A methionine sits at the centre of this site, on a helix that also carries an aspartate and an arginine and that borders a hydrophobic groove beside an exposed β-strand edge. The target is an N-acetyltransferase domain-containing protein from the Rhizobium/Agrobacterium group, and the binder is a 78-residue minibinder. All structures and outcomes here are computed from a structural model, so they are plausible predictions that have not been measured.

Target sequence: MIVSEPRAEIAAWVGGRIGVSFHPPYTTLAHVDRGRIIAGFVFNVWTAHDVEISLAADRLTLTVMRSVFGYVVHQLGCRRATARTRADNFDAQTMLARLGARLEGRQKAYFGDCDGLLYAIMKEDFPYGLDTEGPQGA

Starting binder sequence: MTEEEKKFEERIKALRELMEELGLSEEKIQKGIEIARENPDLLKSDDDLEAYVDYAKYVDDPDFVALFHLFRKPFTLH

The two are predicted to dock like this:
Amino acid sequence: MIVSEPRAEIAAWVGGRIGVSFHPPYTTLAHVDRGRIIAGFVFNVWTAHDVEISLAADRLTLTVMRSVFGYVVHQLGCRRATARTRADNFDAQTMLARLGARLEGRQKAYFGDCDGLLYAIMKEDFPYGLDTEGPQGA
Amino acid sequence: MTEEEKKFEERIKALRELMEELGLSEEKIQKGIEIARENPDLLKSDDDLEAYVDYAKYVDDPDFVALFHLFRKPFTLH
């Protein structure tokens, strides 16, 4: 089940996994299974066209990712999303490539001990389709 | 036949039924079963079966097995 509330709890769960604190304004989604958050998503730093996504997950599914991108495109009205990962996180880089993301830049020492890799996922590049029935309350 | 082998064959049967319910072609169904038999660690549990069906439309993707493994790891982005 995908939920958008409570935002503070979802954002705290994600922030605890990443090692940051999220401050409003933001919106959230979470995949909840058997009363537990399995994946959490924080959306912030919007423009009319782009949103930044932070996430933490014990596991992902294509169904969840279709819903997340459906929310970005249909509810937020964005045509792209921005994601960032560590230059030494090869699993994340491979995952982003499979989701249709394109590398846009390298941010020297973004994480202190490691560079950040900045990716864009355009709505037309997501290879698994968009879910049109994403959560309305996010 | 061991209990483990019996459970695996039950999951193969269930996988075929679910792929038929999705309306996949016989070619895709056979490919999905072939991948599972070549990679039995993809169907060790009932949770694995549910995850496999989530990807069933994409059995023709040459990175299918790799993507399946990546989605089952803990993961973060910032």

The methionine is target M95, flanked by D91 and R98. The binder lays its third helix against target L62 and T63 and its fourth across M95, while its C-terminal strand pairs with target L55 and A57. Every mutation is made in the binder, and each trial is compared with the working design, meaning the best design so far.

## Trial 1: D54I+L77F

D54I+L77F is predicted to be deleterious. Binder D54 hydrogen-bonds to the backbone of target L62 and T63, which an isoleucine side chain cannot do, and binder L77 nestles against target L55 and L96, where a ring may be too bulky. The variant has no reliable modelled placement, and either mutation could be responsible.

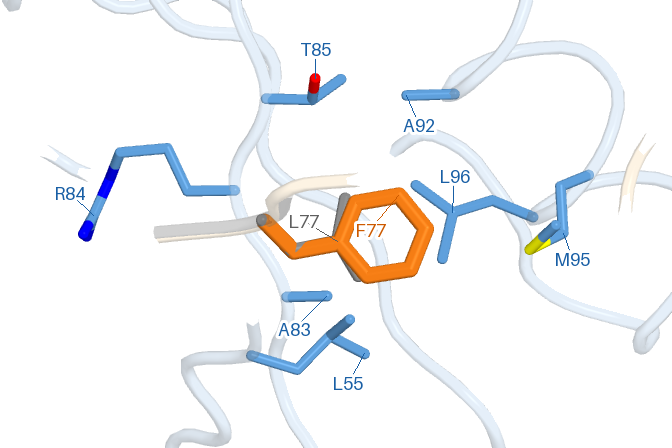
L77F near target L55, M95 and L96, with the old side chain gray, the new one orange and target residues blue. Throughout, dashed lines are the polar contacts of just the one model drawn; the description keeps to bonds found in a majority of the models.

## Trial 2: T76D+L77Y

With T76D+L77Y, the design is less likely to bind, by the model. Binder T76 rests on target I18 and A56, and binder L77 on target L55 and L96. The new contacts are uncertain, but both mutations bring polar groups to nonpolar surfaces, where shedding water would probably be costly.

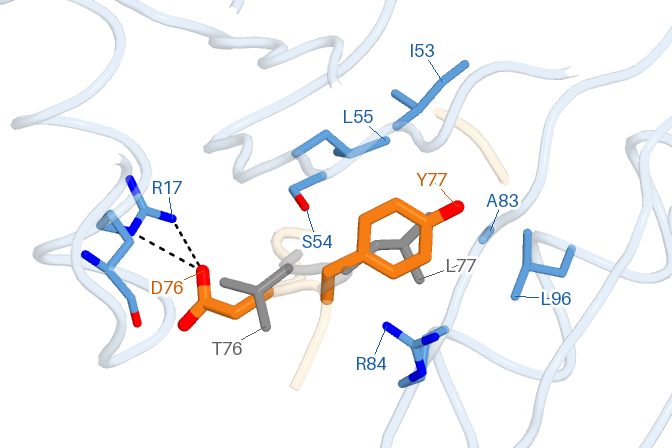
T76D+L77Y with target R17, L55, A83 and L96.

## Trial 3: D54Q

D54Q is predicted to destabilize the complex. The binder's aspartate bonds to the backbone of target L62 and T63 and to the T63 side chain, at the start of a helix. Glutamine cannot be placed with confidence, but a short, negative side chain plausibly caps this helix better than a longer, neutral one.

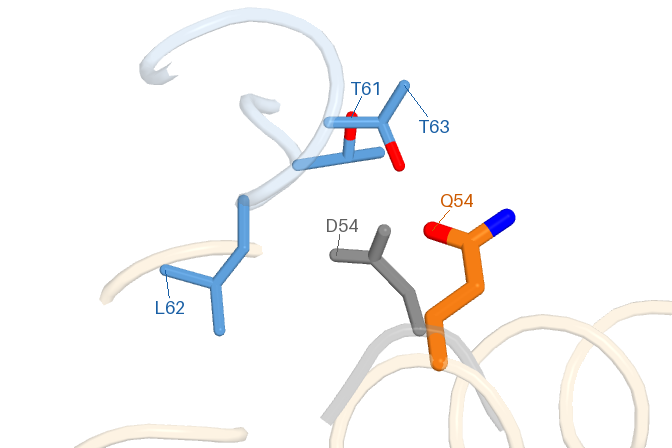
D54Q beside target T61, L62 and T63.

## Trial 4: D63E

D63E is predicted to be neutral. The longer binder side chain keeps the salt bridge to target R98, though it no longer lies closely against the arginine. Charge seems to matter more than length here. The starting sequence remains the working design.

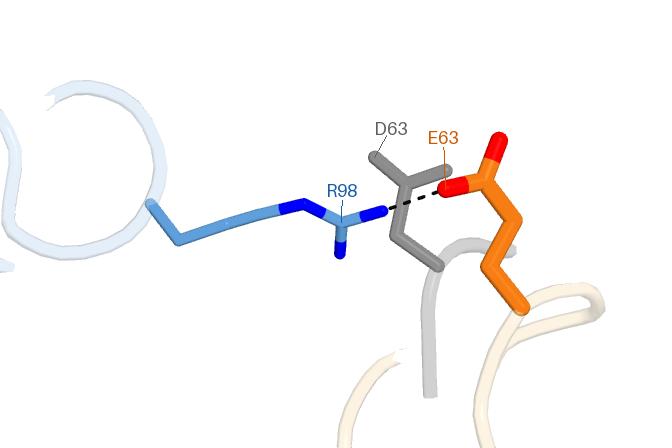
D63E with target R98.

## Trial 5: F75I+L77I

F75I+L77I is predicted to be beneficial, and both mutations enter the working design. Binder position 75 gives up target L55 and L60, keeps A92 and M95, and reaches D91. Position 77 adds target A92 and M95 to L55 and L96. The strand pairing survives, and binder T76 gains a backbone hydrogen bond to target N89, although binder H78 loses some hydrogen bonding.

Isoleucine branches at its β-carbon and favors an extended backbone, so it may suit the strand as well as the groove. This trial does not separate the two mutations.

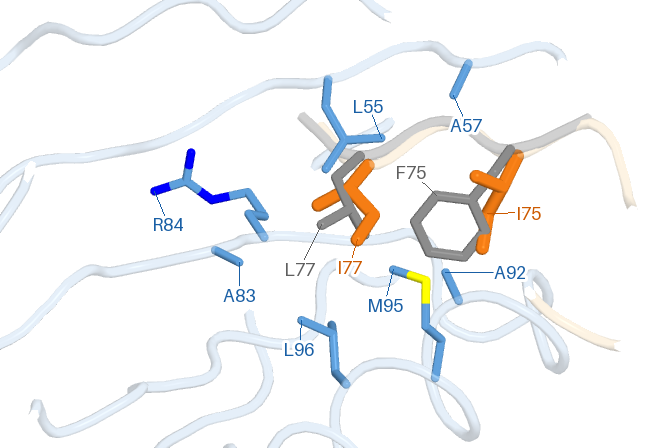
F75I+L77I among target L55, A57, A92, M95 and L96.

## Trial 6: A66Y+T76M

A66Y+T76M leaves the predicted stability of the complex about the same. Binder position 66 shifts from target R98 to T94, while methionine at 76 keeps target I18 and the backbone bond to N89 but loses A56. The larger side chains appear mostly to trade contacts, and neither is kept.

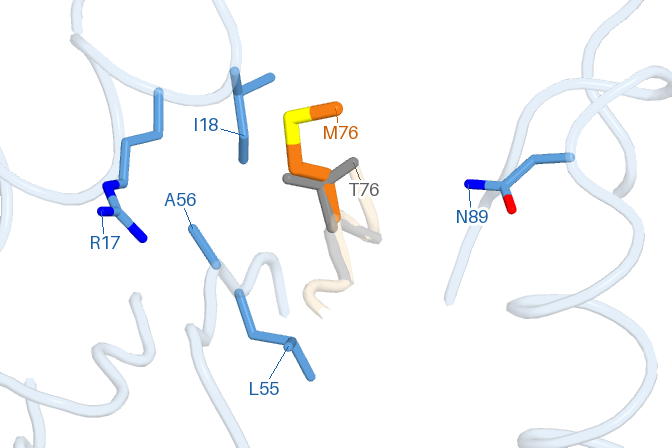
T76M near target I18, A56 and N89.

## Trial 7: H78N

The model predicts H78N to be neutral, and it is not adopted. The binder's terminal residue still touches target I18, exchanges V20 for S54, and retains its backbone bond to R84. That bond needs no particular side chain, which may explain the tolerance.

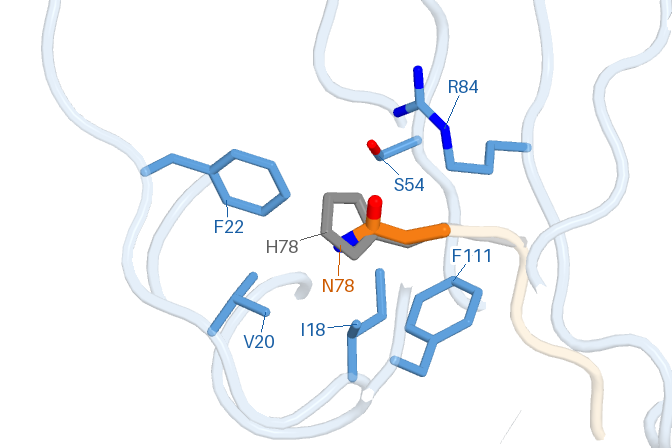
H78N with target I18, V20, S54 and R84.

## Trial 8: K73R+I77L

With K73R+I77L, the design is about as likely to bind as before, by the model. Arginine preserves the binder's salt bridge to target D91. Leucine stays on target L55 and L96 and swaps A92 and M95 for A83 and T85. Both mutations conserve their position's chemistry, and the working design is unchanged.

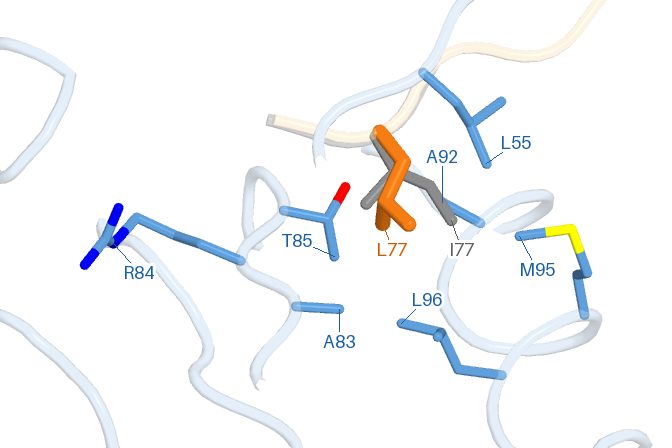
I77L among target L55, A83, T85 and L96.

## Trial 9: L70F+T76D

L70F+T76D is predicted to destabilize the complex. Binder L70 lies against target D91, T94 and M95, and binder T76 against target I18 and A56. No dependable arrangement emerges for the variant. T76D also appeared in trial 2, which casts suspicion on its charge, but the ring at 70 could be crowding the target helix.

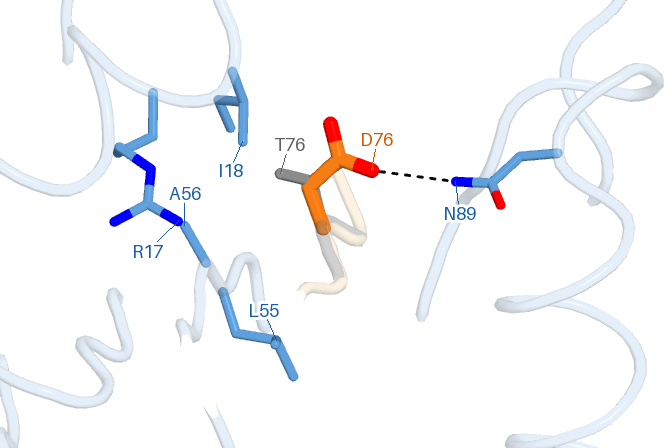
T76D near target R17, I18, A56 and N89.

## Trial 10: D61A+L70Y

The prediction for D61A+L70Y is deleterious. Alanine cannot make the hydrogen bond from binder D61 to target Y128, and tyrosine replaces the leucine resting on target D91, T94 and M95. The resulting geometry is unresolved. Together with trial 9, this suggests that rings fit poorly at 70, though neither was tested alone.

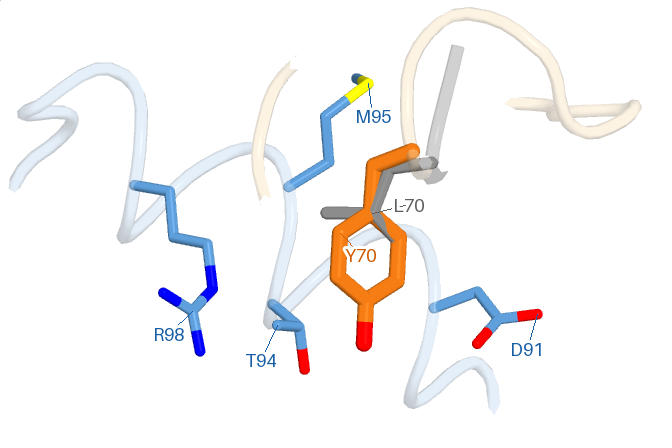
L70Y with target D91, T94, M95 and R98.

## Trial 11: Y58K+I77Y

Y58K+I77Y makes the design far less likely to bind, by the model. Binder Y58 covers target L62 and Y128 and bonds to the latter's backbone, while binder I77 occupies the groove by target L55 and L96. Without a trustworthy structure, one can only infer that the pair removes a useful ring and adds another where room is scarce.

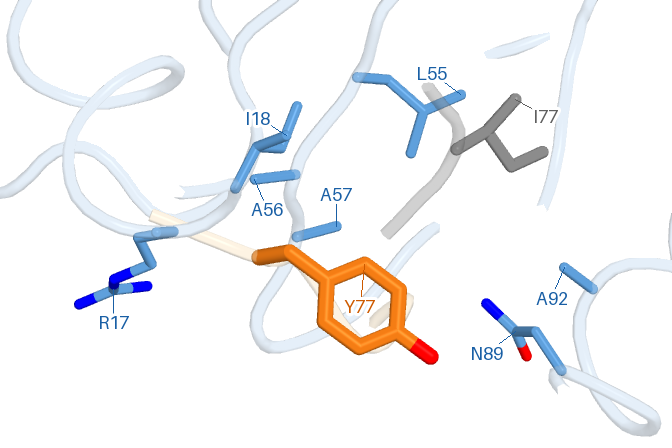
I77Y, with the variant laid onto the earlier design's pose, near target I18, L55, A56 and A92.

## Trial 12: F71N

F71N is predicted to be strongly deleterious. Binder F71 spans target L60, T61, L62, M65 and M95, and its backbone pairs with that of L60. The model cannot settle on a position for the variant. Small, polar asparagine would leave this largely hydrophobic pocket unfilled, so the phenylalanine is probably an anchor.

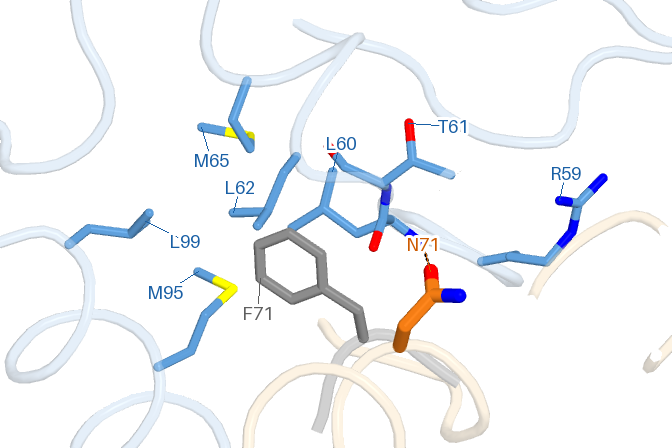
F71N among target L60, L62, M65 and M95.

## Trial 13: Y52L+A66E

Y52L+A66E is predicted to stabilize the complex greatly, and the pair joins the working design. Where binder A66 merely touched target R98, glutamate forms a salt bridge with it and also leans on T94. Elsewhere, binder S45 and D47 gain hydrogen bonds to target D33 and H31, respectively.

The salt bridge is an attractive explanation, since uncharged tyrosine also reached T94 in trial 6 without a predicted gain. Still, Y52L may contribute through the binder's own fold, even though neither residue at 52 steadily touches the target.

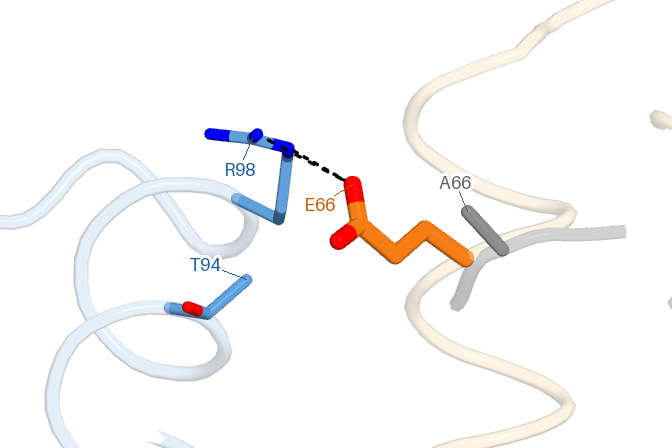
A66E with target T94 and R98.

## Trial 14: K57F

With K57F, the design is more likely to bind, by the model, and the mutation is carried forward. Binder K57 sat near the equally positive target R66, whereas phenylalanine makes no persistent target contact. Relief of repulsion is therefore a plausible cause. Nearby adjustments may also help: binder D47 trades hydrogen bonds for a salt bridge to target R59, and binder L22 meets target P135.

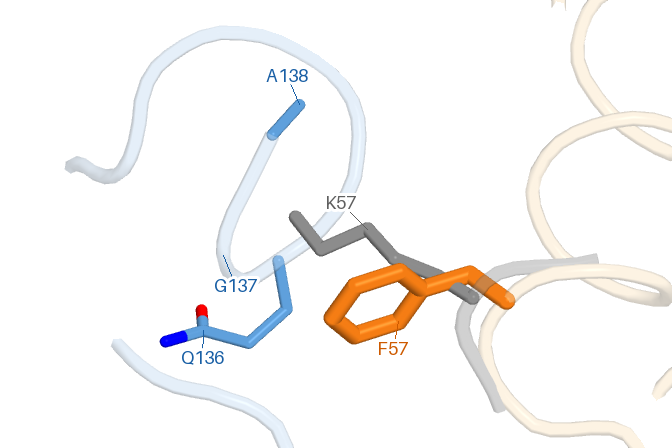
K57F near target Q136, G137 and A138.

## Trial 15: E50S+D54G

E50S+D54G is predicted to destabilize the complex severely. Binder E50 lies on target T61 and hydrogen-bonds to T63, and binder D54 now rests on target L62. Serine only grazes T63, and glycine only brushes target P135. The small replacements probably leave this patch uncovered, and glycine may also loosen the binder's helix.

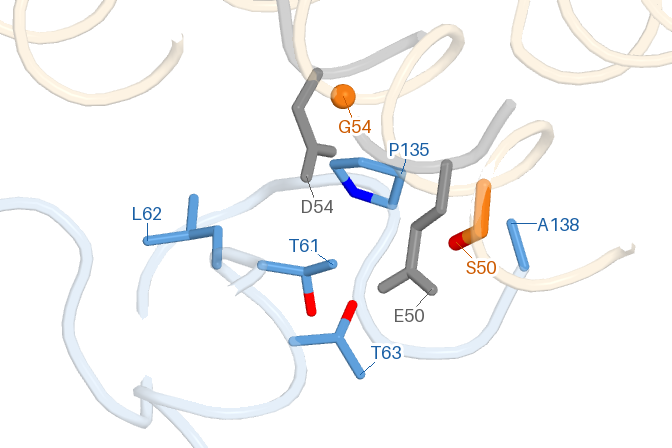
E50S+D54G with target T61, L62, T63 and P135.

## Trial 16: R72M

R72M is predicted to be deleterious. Binder R72 lies against target R59 despite their shared charge, and donates a hydrogen bond to the backbone of target L60. Methionine keeps the R59 contact and removes the repulsion but forfeits the bond, which appears to be worth more.

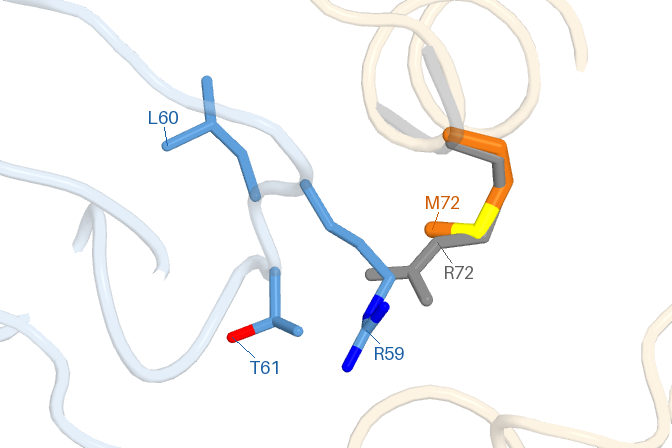
R72M beside target R59, L60 and T61.

## Trial 17: E50M+R72E

By the model, E50M+R72E is much less likely to bind. Glutamate at binder position 72 forms a salt bridge with target R59 but cannot replace the bond to the L60 backbone. Methionine at 50 loses target T61 and the hydrogen bond to T63. Although the two effects are not separated, a new charge pair apparently does not repay these losses.

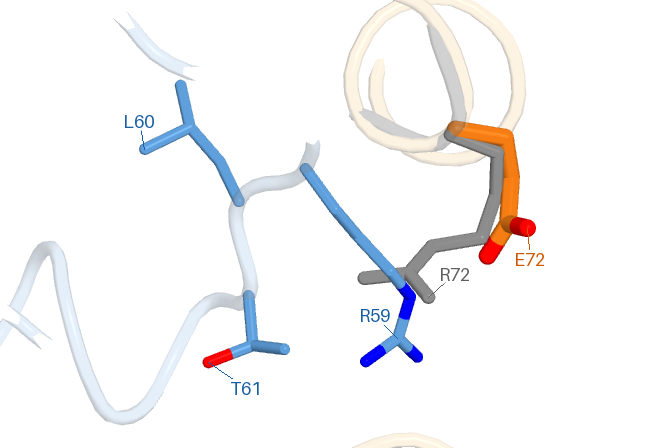
R72E beside target R59, L60 and T61.

## Trial 18: Y58R

The model predicts Y58R to be highly deleterious. In the working design, binder Y58 contacts target L62 and Y128 and hydrogen-bonds to R66. Arginine keeps Y128, loses L62, and turns the bond to R66 into a meeting of positive charges. Lysine may have suffered similarly in trial 11.

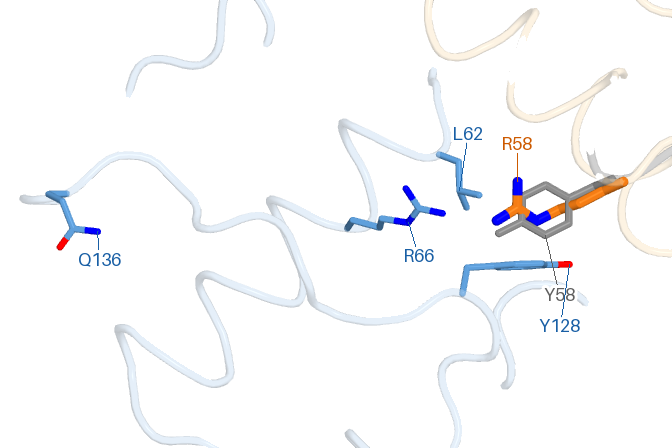
Y58R with target L62, R66 and Y128.

## Trial 19: I75F+I77L

I75F+I77L, which restores the starting strand, is predicted to destabilize the complex greatly. Backbone pairing holds, but binder position 75 exchanges target D91 for L55, and position 77 exchanges target A83 and M95 for T85. These modest shifts do not explain the size of the effect. I77L was tolerated in trial 8, which points toward position 75, though in a different background.

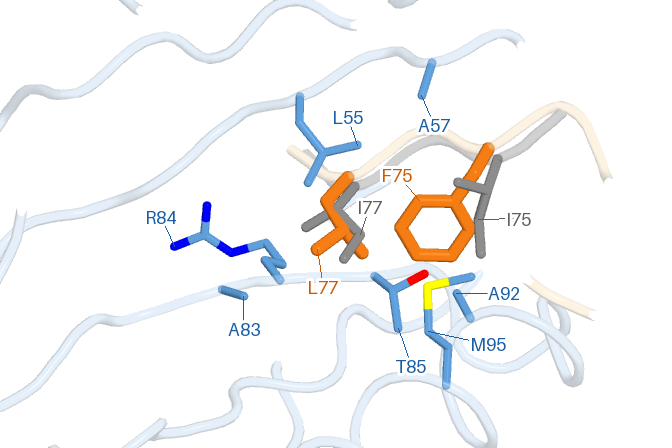
I75F+I77L among target L55, A57, A83, A92 and M95.

## What the target wants from a binder

The best design overall comes from trial 14 and carries Y52L+K57F+A66E+F75I+L77I. By the model, it is far more likely to bind than the starting design, and its interface is predicted with confidence.

Final binder sequence: MTEEEKKFEERIKALRELMEELGLSEEKIQKGIEIARENPDLLKSDDDLEALVDYAFYVDDPDFVELFHLFRKPITIH

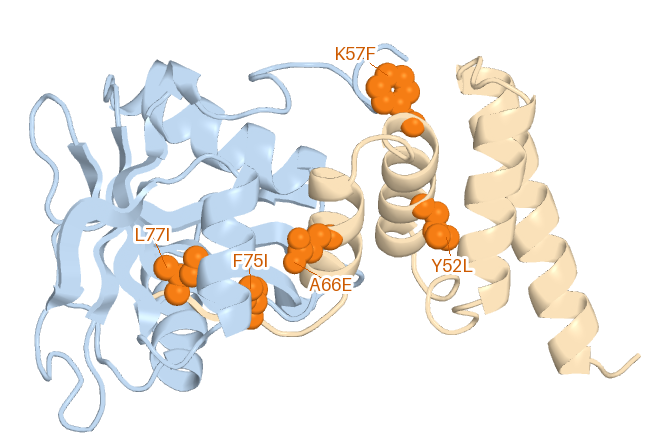
The whole final complex, with the target pale blue, the binder pale orange and side chains that differ from the start as orange spheres.

The predictions favor a hydrophobic core around target M95 and L62, built from binder F71, L70 and Y58. Beside it, they favor a strand paired with target L55 and A57, with isoleucines at binder positions 75 and 77 and an uncharged residue at 76.

Around the rim, they favor acidic binder residues at 63 and 66 facing target R98, and a basic one at 73 facing target D91. Binder E50 and D54 suit the stretch from target T61 to T63, and binder R72 supplies a hydrogen bond to the target L60 backbone.

The predictions argue against a small polar residue at binder position 71 and against positive charge at 57 or 58, near target R66. Rings at 70, 75 or 77 and aspartate at 76 also look unfavorable, though that evidence comes only from paired mutations. Removing a like charge appears to pay at 57, where the side chain offers the target nothing else, but not at 72, where a hydrogen bond goes with it.